# Substitutions in a minibinder against a carboxymuconolactone decarboxylase family protein

The starting design is a 75-residue, three-helix minibinder that lays its second and third helices against a mostly helical site on its target, a carboxymuconolactone decarboxylase family protein from Pseudomonadota.

Target: MARTTALKPEQVPADSKPTLDAFTKNIGFTPNMMAAFAQSPIAFNAWATLLGSLSKTLDVKTRDSIGLAVSEVNGCNYCLTVHSFTAEHMAKLPADEIILARKGHANDPKRDAAVQFARKVT

Starting design: YKDKVKRKIRADKEFLRSLIEEEDDDERKEALKNMRSAIDDLEEFVDSLDDDDDDEEILKFIQQTLAMVAVNLIV

Computed backbone of the complex, before any changes:
């Protein structure tokens, strides 16, 4: 199974399709990396389950702030782009808060502690 | 990078095991078990990867989610 090849919707494994379709609907497009991840249905669906559980307990501002901080440490420019987009448009984080999150900080003390901890365990 | 993600998986699983053991609320306990089961599936996937670096960005997304899980578990 070739990870580097972009996949069309009809090439997605049946077990991954509901999850991939939901993700695509949510963000408006299918990232090539998500299509590649979807080639492993058990793992892709497990990842989606974790993300869904997190959305019930962590607010969107905190999730995007963590994503920005961890992506900065990992050097994942793709991840930074996605989280910057969702932080601005969905979480409504001000630009200065997005910059703080990339540095591992936040103005809200609870969010700041969460972001710093996430960065430390990365 | 694969080894780093495997260490994070182990750490999250140990943390979850302790929390599941101590949790009395059935609804929260089930949520913790669901997270444990999903992490088990991710571990199996990571273990199945060759030493091919093509999967590095997927591994970064997995590790990122594991960090969010760790934060969630301490709140």
């Amino acid at each position: 199974m070739a990870r580097t090849t972009a996949l069309k919707p009809e090439q997605v494994p049946a077990d991954s399709k509901p999850t991939l379709d939901a993700f695509t609907k949510n963000i408006g497009f299918t990232p090539n990396m998500m299509a590649a991840f979807a080639q492993s249905p058990i793992a892709f669906n497990a990842w989606a389950t974790l993300l869904g559980s997190l959305s019930k307990t962590l607010d969107v501002k905190t999730r995007d702030s963590i994503g920005l901080a961890v992506s900065e440490v990992n050097g994942c420019n793709y991840c930074l782009t996605v989280h910057s987009f969702t932080a601005e448009h969905m979480a409504k984080l001000p630009a200065d808060e997005i910059i703080l999150a990339r540095k591992g900080h936040a103005n809200d003390p609870k969010r700041d502690a969460a972001v710093q901890f996430a960065r430390k365990v990365t | 990078y694969k080894d780093k993600v495997k260490r994070k998986i182990r750490a999250d699983k140990e943390f979850l095991r302790s929390l599941i053991e101590e949790e009395d609320d059935d609804e929260r306990k089930e949520a913790l078990k669901n997270m444990r089961s999903a992490i088990d599936d991710l571990e199996e996937f990571v273990d199945s990867l060759d030493d091919d670096d093509d999967d590095e960005e997927i591994l970064k997304f997995i590790q990122q989610t594991l960090a969010m899980v760790a934060v969630n578990l301490i709140v």

Binder helix 2 follows the target from F37 to S53. Helix 3 stretches from target M33 and Y78, past W47, to T57 and F117, while helix 1 reaches target T122. All structures and outcomes here are computed predictions, untested by experiment.

## E57I

Binder E57, on helix 3, only grazes target M33 and Y78. What does isoleucine do here?

The mutant ranks far higher than the start and becomes the current lead. I57 rests against both residues, whose largely nonpolar side chains probably suit a hydrocarbon neighbour better than a carboxylate.

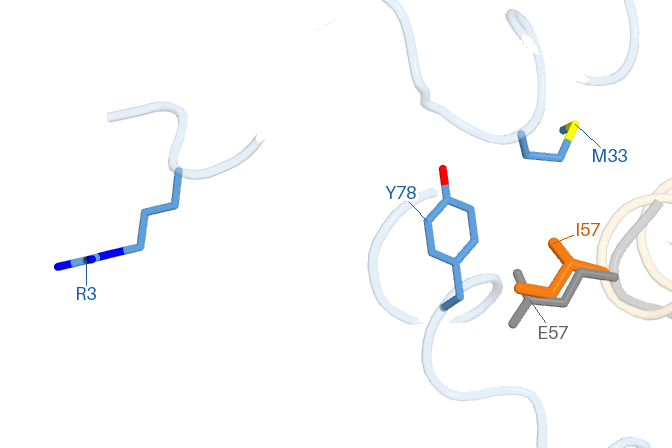
E57I, with the old side chain in gray, the new one in orange, and target R3, M33 and Y78 in blue. Each close-up shows one of several predicted models, with close polar atoms joined by dashes; the text goes by what most predictions agree on, which may be fewer bonds.

## Y1M

The binder's first residue, Y1, brushes target N74. Does methionine make a difference?

It comes out ahead in the prediction and is kept. M1 also just brushes N74, so its contacts do not explain the gain.

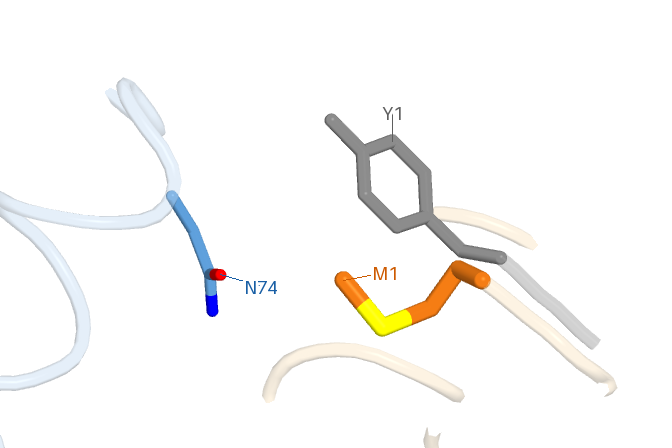
Y1M beside target N74.

## D54E

Binder D54, early in helix 3, has no steady target contact. What follows from lengthening it to glutamate?

The ranking hardly moves, and D54 stays. E54 reaches target A36, but that touch seems to add little.

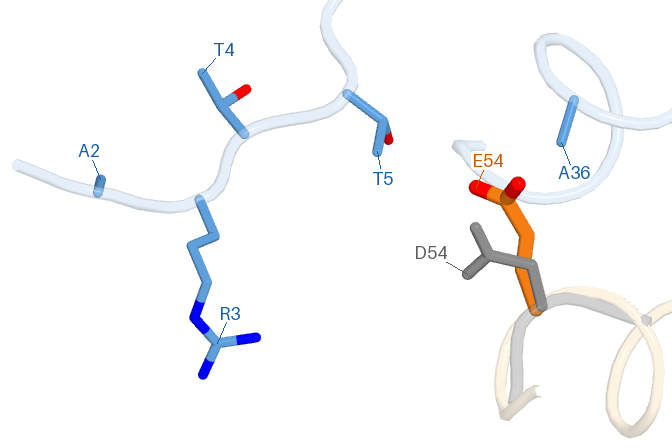
D54E near target R3, T4 and A36.

## D54Q + K60H + F61H

Binder D54 lacks a steady partner, K60 lies against target C76 and C79, and F61 sits among target M33, W47, Y78, C79, V82 and H83. How do glutamine and two histidines fare?

They tie with the current lead and are not kept. Q54 meets target T4 and A36, H60 adds N74, and H61 retains M33, Y78 and C79. Histidine's aromatic ring may partly stand in for phenylalanine's, though the other substitutions could mask a cost.

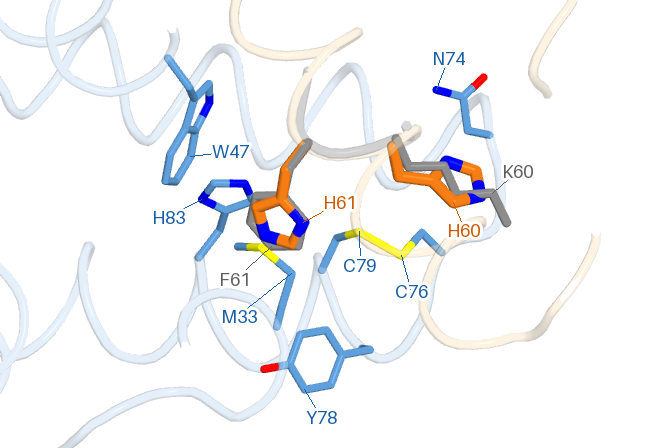
F61H and K60H with target M33, W47, N74, Y78 and C79.

## F61G + T65I

Binder F61 fills the pocket between target M33 and H83, while T65 hydrogen-bonds to target W47 and touches L50 and L51. What if they become glycine and isoleucine?

This mutant ranks lower and is dropped. G61 scarcely reaches target M33 and W47, and I65 gains L54 but cannot form the hydrogen bond. The emptied pocket, the missing bond or both may be responsible.

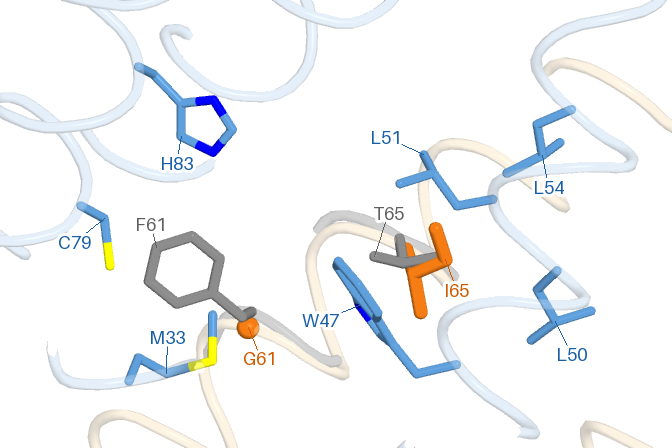
T65I and F61G with target M33, W47, L50 and L54.

## I57F + F61L

Binder I57 touches target M33 and Y78, which also line the pocket around binder F61. What comes of putting the ring at 57 and leucine at 61?

By the model, the mutant is less likely to bind, so the current lead stands. F57 adds target C76 and C79, while L61 keeps W47 but trades the rest of the pocket for M34 and F37. A ring at 57 apparently cannot replace one at 61.

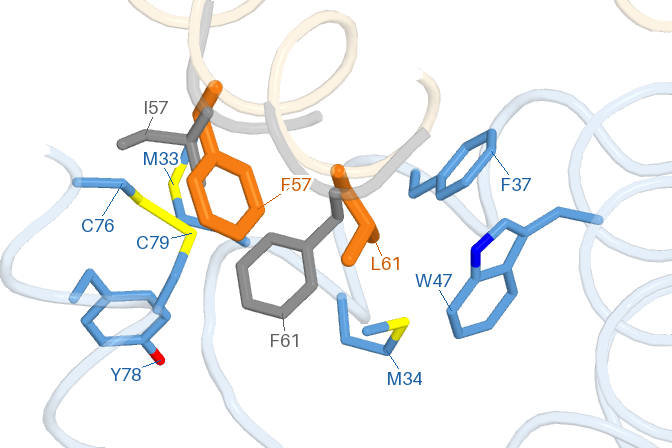
F61L and I57F with target M33, F37, W47, Y78 and C79.

## F45L + V71I

On helix 2, binder F45 meets target F37, S40 and A43; on helix 3, V71 meets target L58, I66, A114, F117 and A118. How do leucine and isoleucine compare?

The prediction is about even, and neither is kept. L45 has the same partners and I71 loses only target L58, suggesting that both sites tolerate similar nonpolar side chains.

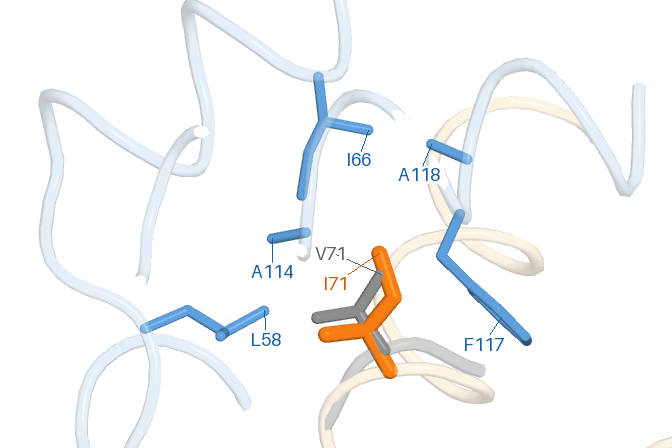
V71I among target L58, I66, A114, F117 and A118.

## D41A + K60E

Binder D41, on helix 2, touches target I42, and K60 touches target C76 and C79. Does removing one charge and reversing the other matter?

The mutant ranks about the same and is set aside. A41 skims target I42 and A46, while E60 keeps both cysteine contacts and hydrogen-bonds to N74. Neither original charge seems essential.

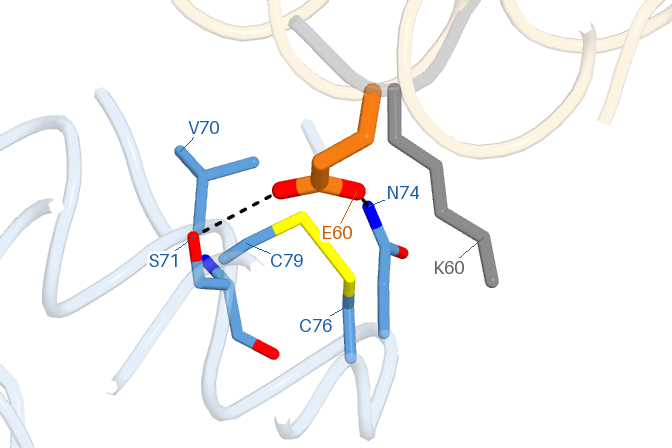
K60E near target N74, C76 and C79.

## L42E + I58G + F61D

Binder L42, on helix 2, covers target A43, A46 and W47, I58 covers target A36 and F37, and F61 occupies its pocket. What happens with two acids and a glycine?

The mutant falls far behind and is discarded. The model cannot place it reliably on the target, leaving no contacts to interpret. Removing nonpolar bulk while forcing charges into a greasy interface is the likely cause.

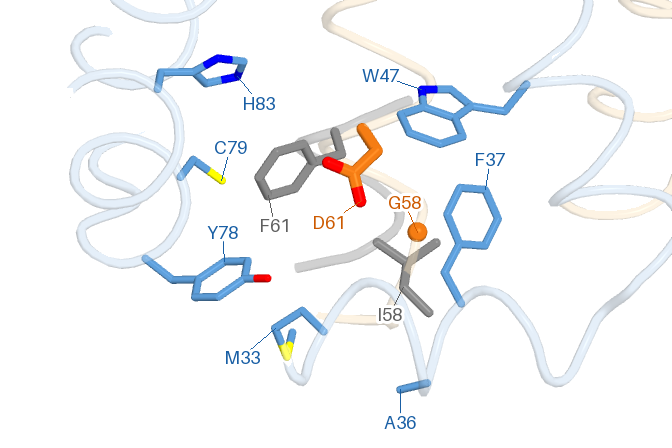
F61D and I58G with target M33, A36, F37, W47 and Y78.

## N72Y

Late in helix 3, binder N72 touches target L54 and hydrogen-bonds to T57. How does tyrosine do?

It ranks level with the current lead, which keeps N72. Y72 leans on both residues without the hydrogen bond, so its larger surface may offset that loss.

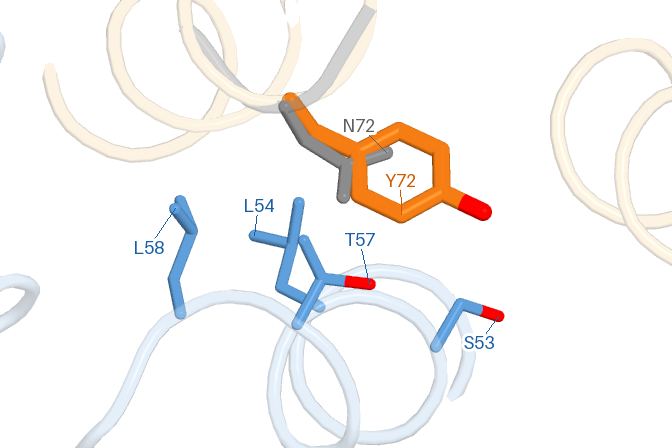
N72Y beside target L54, T57 and L58.

## I58S + Q63E

Binder I58 rests on target A36 and F37, and Q63 hydrogen-bonds to target N74 and T122. What do serine and glutamate bring?

The model makes this mutant far less likely to bind, and it is dropped. S58 hardly reaches target F37, E63 bonds only to N74, and binder F61 loses target W47. Uncovering the nonpolar patch at F37 plausibly hurts, though the new charge may contribute.

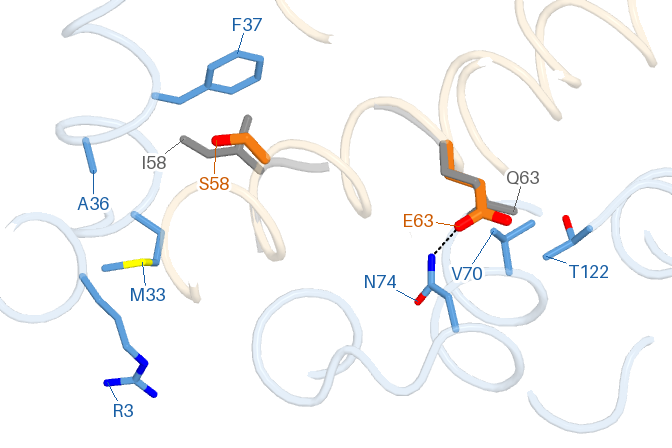
Q63E and I58S with target A36, F37, N74 and T122.

## A31T + Q64A

Binder A31, on helix 2, has no steady contact, whereas Q64 touches target V70 and C79 and hydrogen-bonds to S71 and H83. Where do threonine and alanine leave the design?

It ranks higher, and both substitutions carry forward. T31 touches target S53 and hydrogen-bonds to K56, while A64 keeps only V70. The gain may reflect the new contacts at 31 or relief from burying a polar amide at 64; the pair cannot separate these.

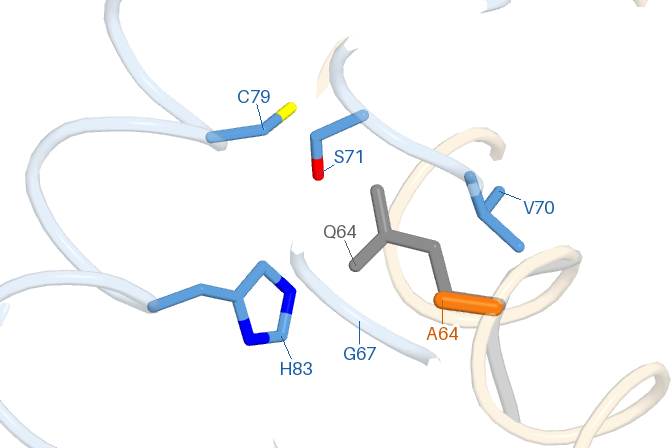
Q64A with target V70, S71, C79 and H83.

## D54M

In the current lead, binder D54 now touches target R3. What does methionine change?

The ranking stays about the same, and the mutant is not kept. M54 spreads over target N32, M33 and A36, but wider contact at this edge apparently does little alone.

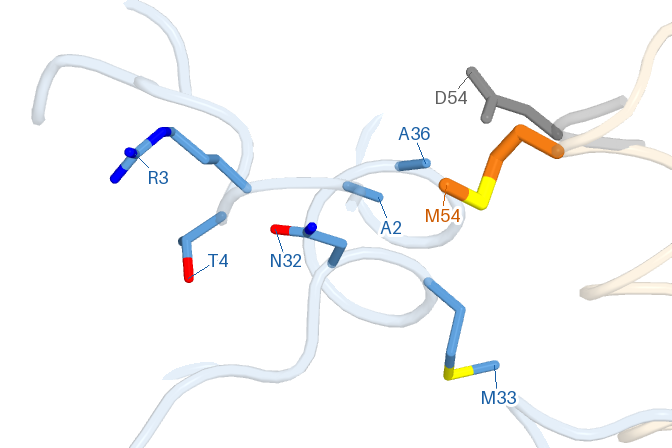
D54M near target R3, N32, M33 and A36.

## D54M + Q63S + V69I

Binder D54 touches target R3, Q63 hydrogen-bonds to target N74, and V69 lies on target L50 and L54. What if methionine comes with serine and isoleucine?

The trio comes out ahead and enters the current lead. M54 covers target T4, N32, M33 and A36, while S63 and I69 keep their predecessors' partners. Since D54M alone is neutral, the gain probably involves Q63S, V69I or an effect of the combination.

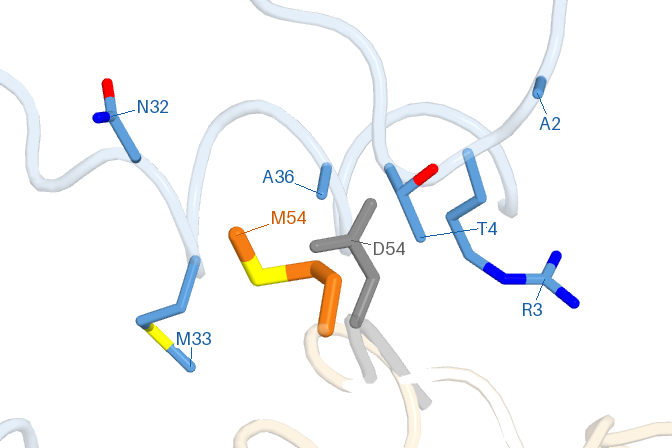
D54M with target T4, N32, M33 and A36.

## A38Y

Binder A38, on helix 2, faces target A46, T49 and L50. How is a much larger tyrosine received?

It comes out neither ahead nor behind, so A38 remains. Y38 has the same partners, while binder M35 loses target S53 and F61 loses target W47. The bulk seems tolerated but unrewarded.

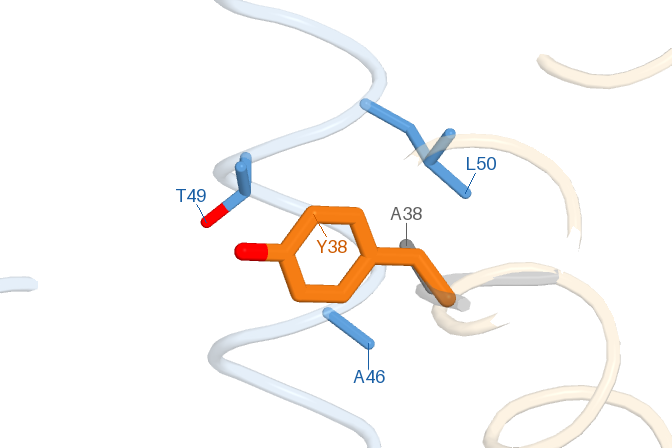
A38Y against target A46, T49 and L50.

## I39V + N72D

Binder I39, on helix 2, touches target L50, and N72 touches target L54 and L58 while hydrogen-bonding to T57. Do valine and aspartate shift the prediction?

The mutant is more likely to bind, by the model, and becomes the current lead. Both new residues keep the same partners. Elsewhere, binder L42 gains target A46, and T65 exchanges target L51 for L50. A subtle resettling may help, but the contacts give no clear explanation.

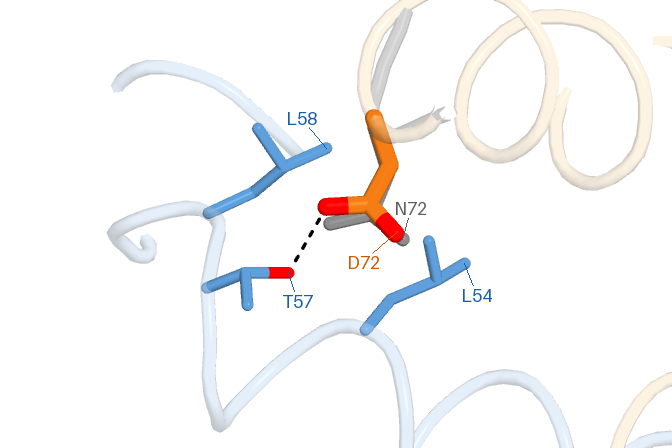
N72D beside target L54, T57 and L58.

## E27D + I62L + V75Q

Binder E27, on helix 2, has no steady contact, I62 touches target F37, and the terminal V75 touches target F117. What do aspartate, leucine and glutamine do together?

They leave the rank essentially unchanged and are not kept. D27 still has no steady partner, L62 adds target W47, and Q75 swaps F117 for a hydrogen bond to the T57 backbone. Gains and losses may cancel.

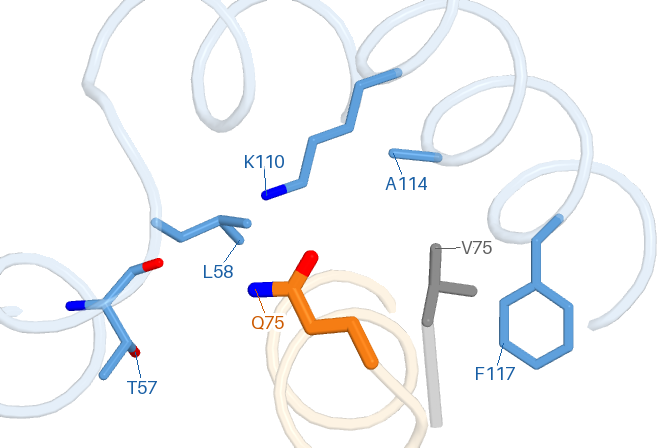
V75Q near target T57, L58 and F117.

## K60G + I74A

Binder K60 lies along target N74 and C76, hydrogen-bonding to the N74 backbone, and binder I74 touches target F117. What results from trimming both?

The mutant comes out behind and is dropped. G60 only skims target N74 and C79, while A74 still reaches F117. Lost contact at 60 and glycine's weak helix preference are plausible causes, though the smaller side chain at 74 may share the blame.

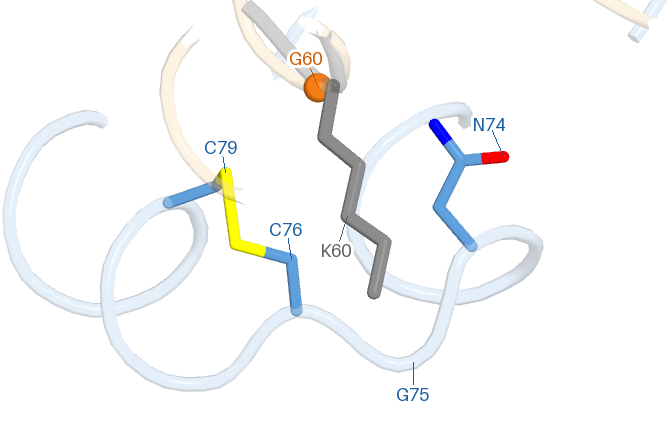
K60G with target N74, C76 and C79.

## The final design

The best design overall is the one reached with I39V + N72D. It carries Y1M + A31T + I39V + D54M + E57I + Q63S + Q64A + V69I + N72D, ranks far higher than the start, and has a confidently predicted interface.

Final design: MKDKVKRKIRADKEFLRSLIEEEDDDERKETLKNMRSAVDDLEEFVDSLDDDDMDEIILKFISATLAMIAVDLIV

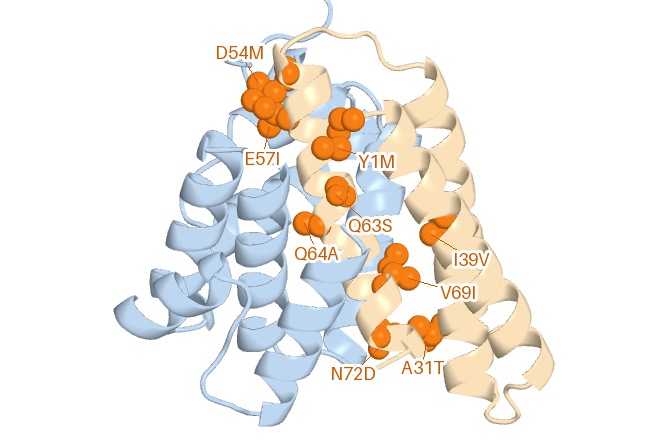
The final complex, with the target pale blue, the binder pale orange, and side chains that differ from the start as orange spheres.

## What this target wants from a binder

The predictions favor a largely nonpolar face on binder helix 3. The clearest single gain is isoleucine at 57, against target M33 and Y78. Combined substitutions also point to a hydrophobic side chain at 58, over target A36 and F37, and an aromatic ring at 61, in the pocket by target Y78 and C79. On helix 2, binder L42 and F45 extend this face, with leucine tolerated at 45.

Around that core, the favored design uses compact polar residues: binder T31, S63, T65 and D72 hydrogen-bond to target K56, N74, W47 and T57, respectively. It also has alanine at 64, valine at 39 and isoleucine at 69, though none is tested alone, and methionine at 1, whose benefit is unexplained. Extra bulk alone at binder 38, 54 or 72 earns no clear gain.

The predictions disfavor combinations that put acids at binder 42 and 61, shrink 58 to serine or glycine, remove the ring at 61, or trim 60 and 74 together.